The target is a GntR family transcriptional regulator from Lachnospiraceae.

Target sequence: MAVINYRDARPIYEQIADHYKQLILSGVMQEDEQMPSVRALAVELATNPNTIQKAYAELTREGFMYTVKGKGNFVAGNPNLMDRKKDELKNRLSEIRKEGAQLGIDMDALWAQTREDN

Starting nanobody, numbered sequentially along the chain: QVQLQESGGGLVQPGGSLRLSCAASGSTSGIVLRGWYRQDPGKGRELVALINSGGRKTYAGSVKGRFTISRDNAKNTVYLEMSSLKPEDTAVYYCNAIVRLPGNIFLDFWGQGTQVTVSS

In silico complex, binder last:
Amino acid sequence: MAVINYRDARPIYEQIADHYKQLILSGVMQEDEQMPSVRALAVELATNPNTIQKAYAELTREGFMYTVKGKGNFVAGNPNLMDRKKDELKNRLSEIRKEGAQLGIDMDALWAQTREDN
Amino acid sequence: QVQLQESGGGLVQPGGSLRLSCAASGSTSGIVLRGWYRQDPGKGRELVALINSGGRKTYAGSVKGRFTISRDNAKNTVYLEMSSLKPEDTAVYYCNAIVRLPGNIFLDFWGQGTQVTVSS
């Protein structure tokens, strides 16, 4: 009845990270909710705090978690990671189109040239 | 303490259908997530489907459009409706329930598993 399945081929830190990913993706844990402290989770799962830190590092790297120094670790949400990146890129493109339009540049033609270069 | 019992597994031909059931008993009021996982011999447990207490459903890409998770709260039971079954769906299927504790610590409860075999 534990997050950790010792008969699983995955490393323990991956199992912990996958557990919290599923909680976030399913909507059980929402954006900005606080993650358990490393020490509290290590005690509950009867594992090394370094293993929890590794799982949390993985969650941060994948965009599921963020850290606020002195405050703890928090849910960032990841079903939207690619969508957020896509939105950021769309905003940059919008600013570029505005700048080009102000200069009188045909931005559709310019965009077509970038597809040829790629 | 939550106890889970799967049923409905068996042998079915490719293209066939099955419905799995998972009845929960014990201290079920704290359950925030129910789900189905599956496992091939020598591999890790793979997510199949989830349903949260608000009814939000999540599916693995490999089963989306073919499998449906649902629940009957009166019976404390979740179901996995499987259609268009393929040999690749052959596995032991486990149901899961998750209980939220203070401090955002979550306890997992697992059933014993039910075999699904898709073969001619």

All structures and binding effects here come from a structure prediction model, so they are plausible estimates rather than measurements.

## Variant 1: positions 58 and 108

The binder's threonine 58 goes to valine and aspartate 108 to glutamate. Thr58, in CDR2, has no consistent target contact, while Asp108, in CDR3, grazes target Met1, Ala2, Val3 and His19.

Predicted binding is essentially unchanged, and the starting sequence remains the working design. Val58 rests against target Ser26 to no evident benefit, and Glu108 keeps the same charge and faint contacts.

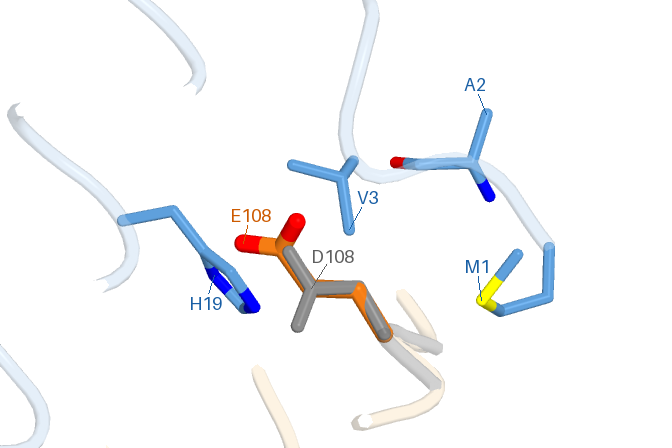
Aspartate 108 (gray) to glutamate (orange), with target Met1, Ala2, Val3 and His19 in blue. Dashes in these pictures mark polar contacts in a single prediction; the text follows the consensus of the predictions, so the two can differ.

## Variant 2: positions 56 and 100

This variant changes arginine 56 to tryptophan and arginine 100 to leucine. In CDR2, Arg56 hydrogen-bonds to the target's Leu25 backbone and lies against Ser26. In CDR3, Arg100 bonds to the target's Val28 backbone and forms a salt bridge with Glu33.

The result is a far poorer predicted binder, with no reliable placement on the target. Losing the arginines' polar interactions is a plausible cause, though either mutation could be responsible.

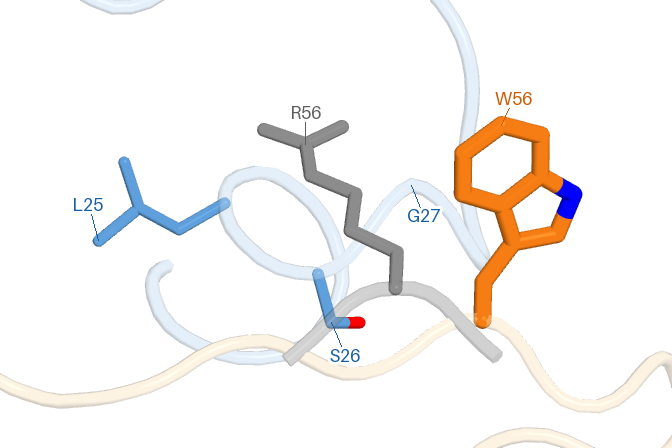
Arginine 56 to tryptophan, with target Leu25, Ser26 and Gly27.

## Variant 3: positions 52 and 108

The mutations are asparagine 52 to leucine, in CDR2, and aspartate 108 to asparagine. Asn52 hydrogen-bonds to the target's Ser26 backbone, and Asp108 skims the target's N-terminus and His19.

This variant is predicted to bind better and becomes the working design. Leu52 only brushes target Ser26 to Val28, and binder Arg56 loses its contacts, but CDR3 engages more fully. Asn108 hydrogen-bonds to target His19, the Phe106 backbone bonds to target His19 and Tyr20, and Leu101 meets target Glu44. Removing the charge at 108 may help the loop settle, although this pair cannot establish that.

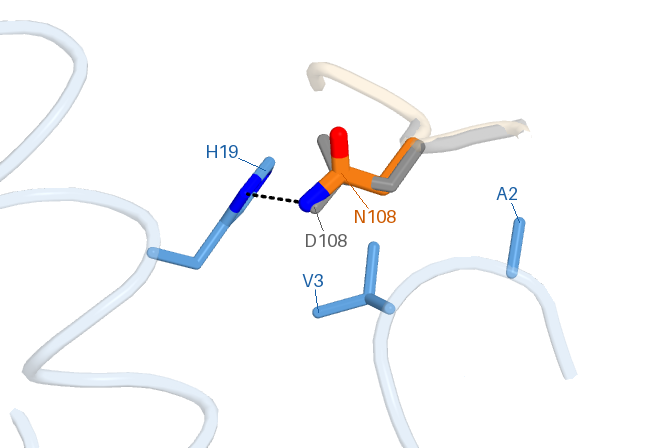
Aspartate 108 to asparagine, with the old binder laid onto the new pose beside target Ala2, Val3 and His19.

## Variant 4: positions 108 and 109

In CDR3, asparagine 108 goes to tyrosine and phenylalanine 109 to glycine. Asn108 bonds to target His19, while Phe109 has no stable contact in the working design.

Predicted binding is worse, so neither is kept. Tyr108 lies against target Val3 and His19 and bonds to the backbone of Ala2 and Val3, while binder Val99 and Leu107 reach target Met1. These gains do not explain the decline; glycine may leave the loop too flexible.

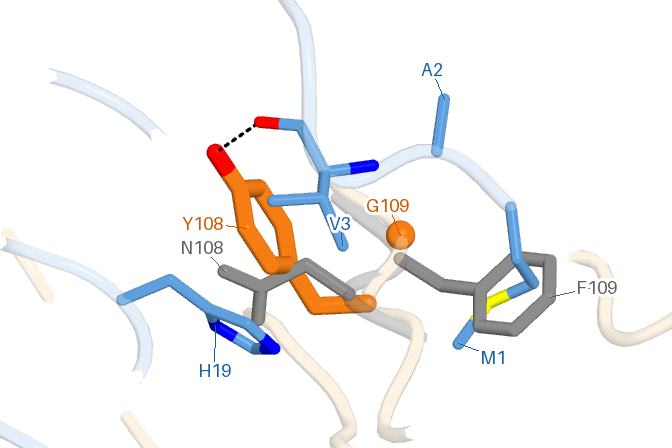
Asparagine 108 to tyrosine and phenylalanine 109 to glycine, with target Met1, Ala2, Val3 and His19.

## Variant 5: positions 30 and 33

CDR1 receives glycine 30 to serine and leucine 33 to alanine. Gly30 makes no lasting contact, and Leu33 sits against target Val28.

This is a better predicted binder, and both mutations join the working design. Ser30 stays off the interface, Ala33 only grazes Val28, and binder Phe106 loses its packing against target Tyr20. The contacts offer no explanation for the gain.

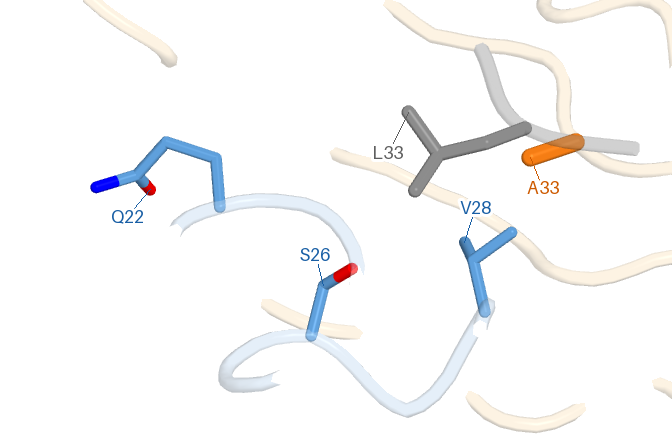
Leucine 33 to alanine, with target Gln22, Ser26 and Val28.

## Variant 6: positions 52 and 105

Here leucine 52 goes to phenylalanine and isoleucine 105 to leucine. Leu52 now rests on target Val28, while Ile105, in CDR3, nestles among target Pro36, Ala40, Leu41 and Glu44.

The variant is predicted to bind far worse and has no dependable docking position. The ring may be too bulky at 52, or the patch around 105 may need isoleucine's particular branching.

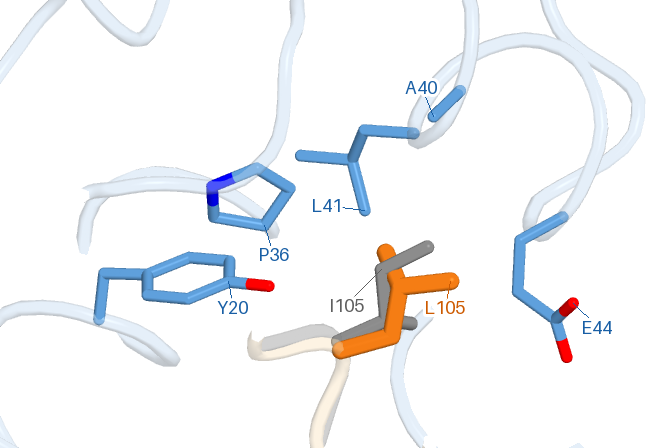
Isoleucine 105 to leucine, with target Tyr20, Pro36, Ala40, Leu41 and Glu44.

## Variant 7: position 101

The sole mutation is leucine 101 to serine, at a CDR3 position that leans on target Glu44.

It gives a poorer predicted binder. Ser101 loses that contact, and the backbones of binder Asn104 and Phe106 lose their bonds to target Tyr20, although binder Tyr37 gains one to target Gln22. Leucine probably braces the loop against the nonpolar stretch of the glutamate side chain.

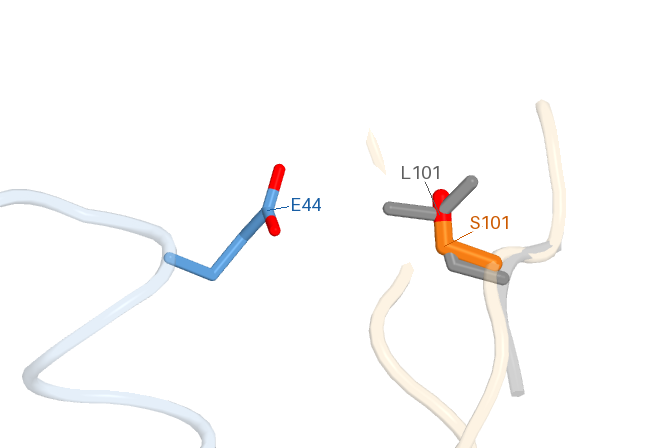
Leucine 101 to serine, with target Glu44.

## Variant 8: position 108

Changing asparagine 108 to aspartate restores the starting residue. In the working design, Asn108 lightly touches target Met1, Ala2 and His19.

The reversion is predicted to bind worse, even though Asp108 hydrogen-bonds to His19. Since the two side chains are nearly identical in shape, the negative charge is the likely liability, and asparagine stays.

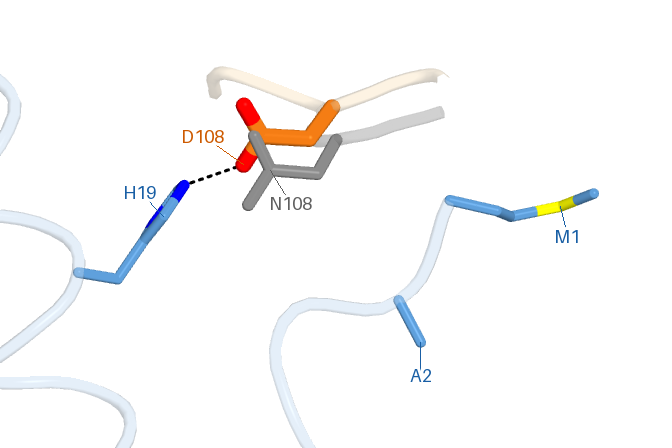
Asparagine 108 to aspartate, with target Met1, Ala2 and His19.

## Variant 9: position 107

This variant changes leucine 107 to valine in CDR3. Leu107 makes only glancing contact with target Ala2, Val3, Glu44 and Leu45.

A poorer predicted binder results. Val107 is similarly peripheral, but binder Asn104 and Phe106 lose their backbone bonds to target Tyr20, while Asn104 gains a bond to target Glu33. Valine branches close to the backbone and may distort the loop.

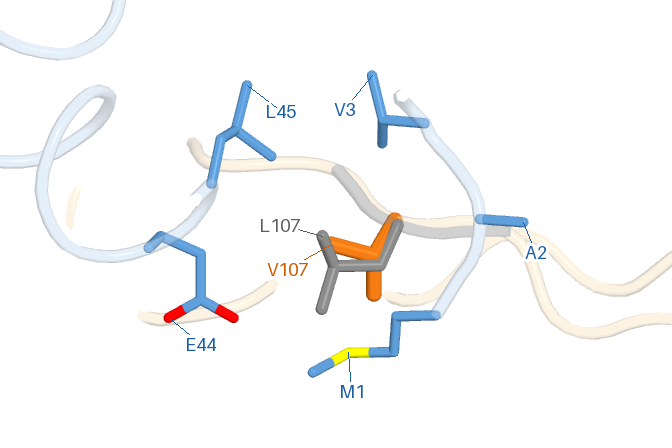
Leucine 107 to valine, with target Met1, Ala2, Val3, Glu44 and Leu45.

## Variant 10: positions 56 and 106

The mutations are arginine 56 to histidine and phenylalanine 106 to tryptophan. Arg56 just reaches target Gly27. Phe106 sits against target Leu23, Val28 and Met29, its backbone bonded to His19 and Tyr20.

Predicted binding is far worse, and no convincing complex emerges. Tryptophan may overfill the hydrophobic site, though the histidine's share is unknown.

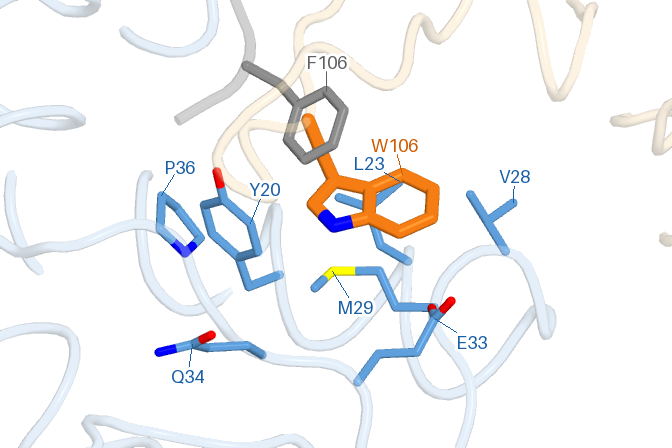
Phenylalanine 106 to tryptophan, with target residues including Tyr20, Leu23, Val28 and Met29.

## Variant 11: positions 52 and 101

Leucine 52 goes to arginine and leucine 101 to tryptophan. These leucines contact target Val28 and Glu44, respectively.

The pair makes a far poorer predicted binder. Arg52 bonds to the target backbone at Ser26 and Gly27 and lies along Gly27 and Val28. However, Trp101 scarcely reaches Glu44, and binder Asn104 loses its backbone bond to target Tyr20. A disturbed CDR3 may outweigh the CDR2 gains.

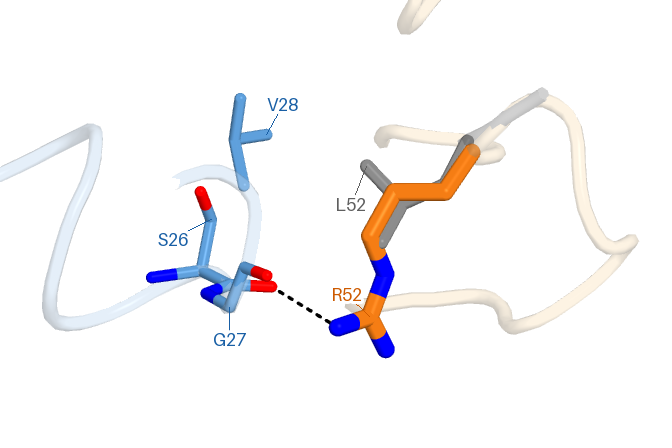
Leucine 52 to arginine, with target Ser26, Gly27 and Val28.

## Variant 12: positions 50 and 98

This variant combines leucine 50 to phenylalanine, in CDR2, with isoleucine 98 to methionine, in CDR3. Leu50 brushes target Ser26 and Val28, and Ile98 rests on target Leu23.

It is predicted to bind much worse. Phe50 presses against Ser26 and Met98 still meets Leu23, so the contacts leave the loss unexplained.

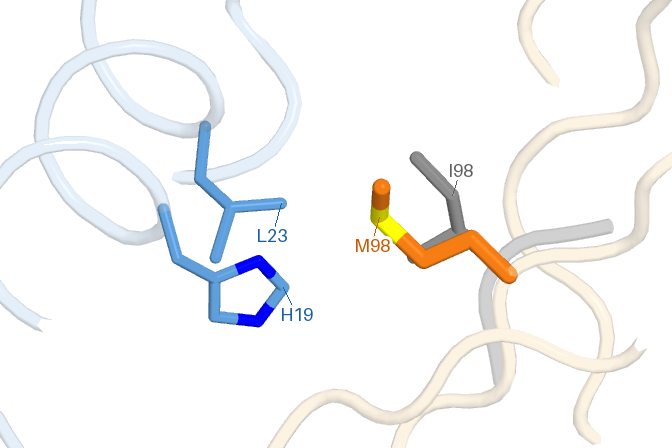
Isoleucine 98 to methionine, with target His19 and Leu23.

## Variant 13: position 52

The single mutation, leucine 52 to threonine, replaces a side chain lying against target Val28.

The variant is a better predicted binder and becomes the working design. Thr52 only skims target Ser26 and Val28, while binder Arg56 settles onto target Gly27. A compact residue may let CDR2 fit this turn of the target more comfortably.

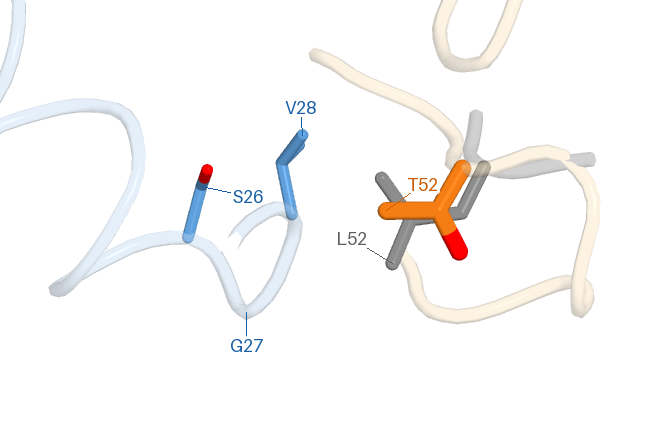
Leucine 52 to threonine, with target Ser26, Gly27 and Val28.

## Variant 14: positions 52 and 108

Two reversions come together: threonine 52 to asparagine and asparagine 108 to aspartate. Thr52 grazes target Ser26 and Val28, and Asn108 now shares a backbone-to-backbone hydrogen bond with target Ala2.

Together they are predicted to bind far worse. Asn52 regains its bond to the Ser26 backbone, and binder Val32 and Leu107 pick up target Val28 and Met1. But Asp108 loses the Ala2 bond, and binder Arg56, Leu101 and Phe106 lose their respective holds on target Gly27, Glu44 and His19. The drop exceeds that for aspartate alone, hinting that asparagine at 52 also costs something.

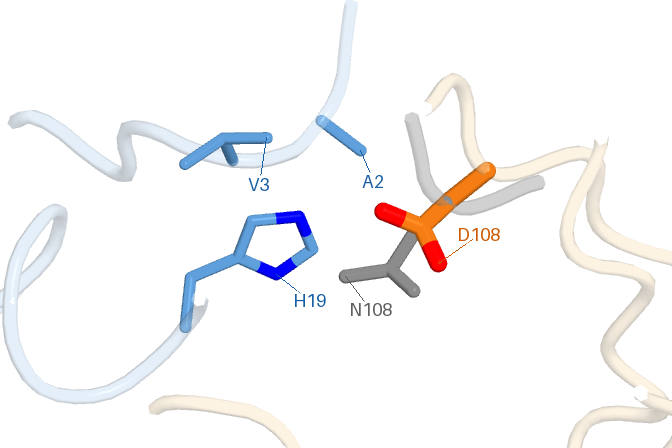
Asparagine 108 to aspartate, with target Ala2, Val3 and His19.

## Variant 15: positions 50 and 104

Leucine 50 goes to glutamine and asparagine 104 to leucine. Leu50 lightly touches target Ser26 and Val28. Asn104, in CDR3, lies against target Met29, bonds to the Gln34 backbone and uses its own backbone to bond to Tyr20.

This is a far poorer predicted binder whose position on the target is uncertain. Leucine cannot make asparagine's side-chain hydrogen bonds, though a polar residue at 50 may also hurt.

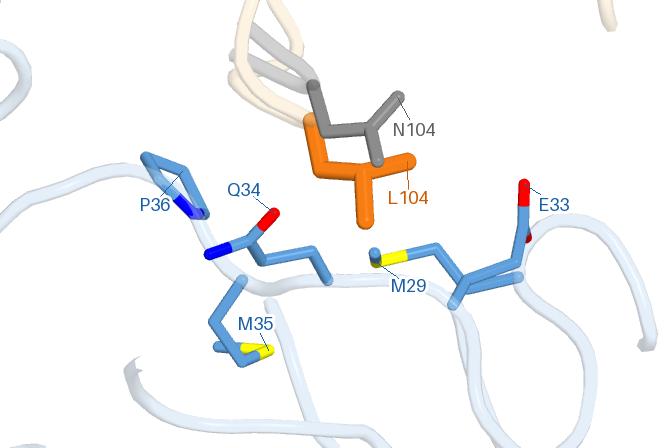
Asparagine 104 to leucine, with the variant laid onto the earlier design's pose beside target Met29 and Glu33 to Pro36.

## Variant 16: positions 50 and 105

The mutations are leucine 50 to asparagine and isoleucine 105 to valine. Leu50 skims target Ser26 and Val28, while Ile105 contacts target Pro36, Ala40, Leu41 and Glu44.

Predicted binding is much worse, and neither is kept. Asn50 only grazes Ser26, Val105 no longer reaches Ala40, and binder Arg56 leaves target Gly27. An underfilled patch at 105 or lost hydrophobic support at 50 could be responsible.

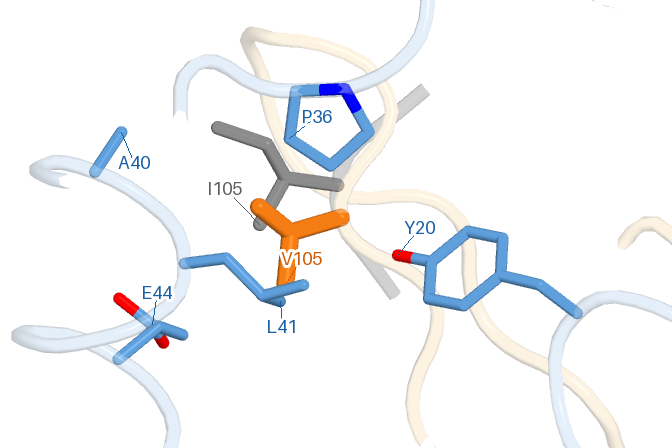
Isoleucine 105 to valine, with target Tyr20, Pro36, Ala40, Leu41 and Glu44.

## What the predictions favor

The best design is variant 13, a far better predicted binder than the start, with a confidently modelled interface. It carries glycine 30 to serine, leucine 33 to alanine, asparagine 52 to threonine and aspartate 108 to asparagine.

Final sequence: QVQLQESGGGLVQPGGSLRLSCAASGSTSSIVARGWYRQDPGKGRELVALITSGGRKTYAGSVKGRFTISRDNAKNTVYLEMSSLKPEDTAVYYCNAIVRLPGNIFLNFWGQGTQVTVSS

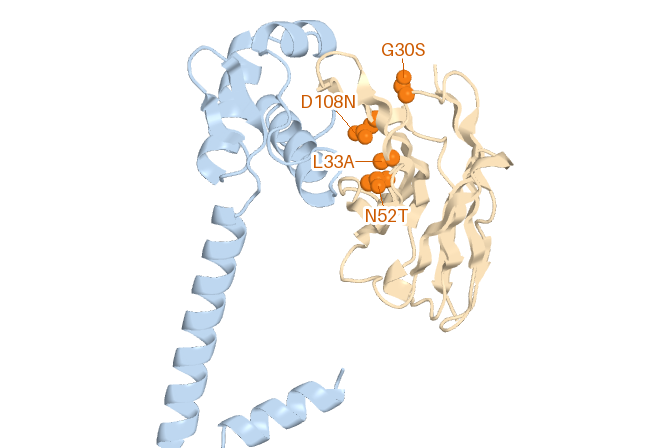
The final complex, with the target pale blue, the binder pale orange and side chains that differ from the start as orange spheres.

The predictions favor an interface carried by CDR3. Binder Phe106 covers target Tyr20, Leu23, Val28 and Met29, with binder Ile98 also on Leu23. Ile105 fits against target Pro36, Ala40, Leu41 and Glu44. Polar anchors come from Arg100, paired with target Glu33, and Asn104, bonded to the target's Gln34 backbone. These five binder residues were changed only in double mutants, so their individual importance is inferred.

Single mutations support leucine at 101 and 107, apparently to preserve the loop's backbone bonds to target Tyr20. They also favor neutral asparagine over aspartate at 108 and compact threonine over leucine at 52. Serine 30 and alanine 33 are favored as a pair, and every variant replacing Leu50 fares badly.

The predictions argue against negative charge at 108, bulky residues at 52 and reshaped hydrophobic side chains in CDR3, even when the substitution looks conservative or adds contacts at the edge of the site.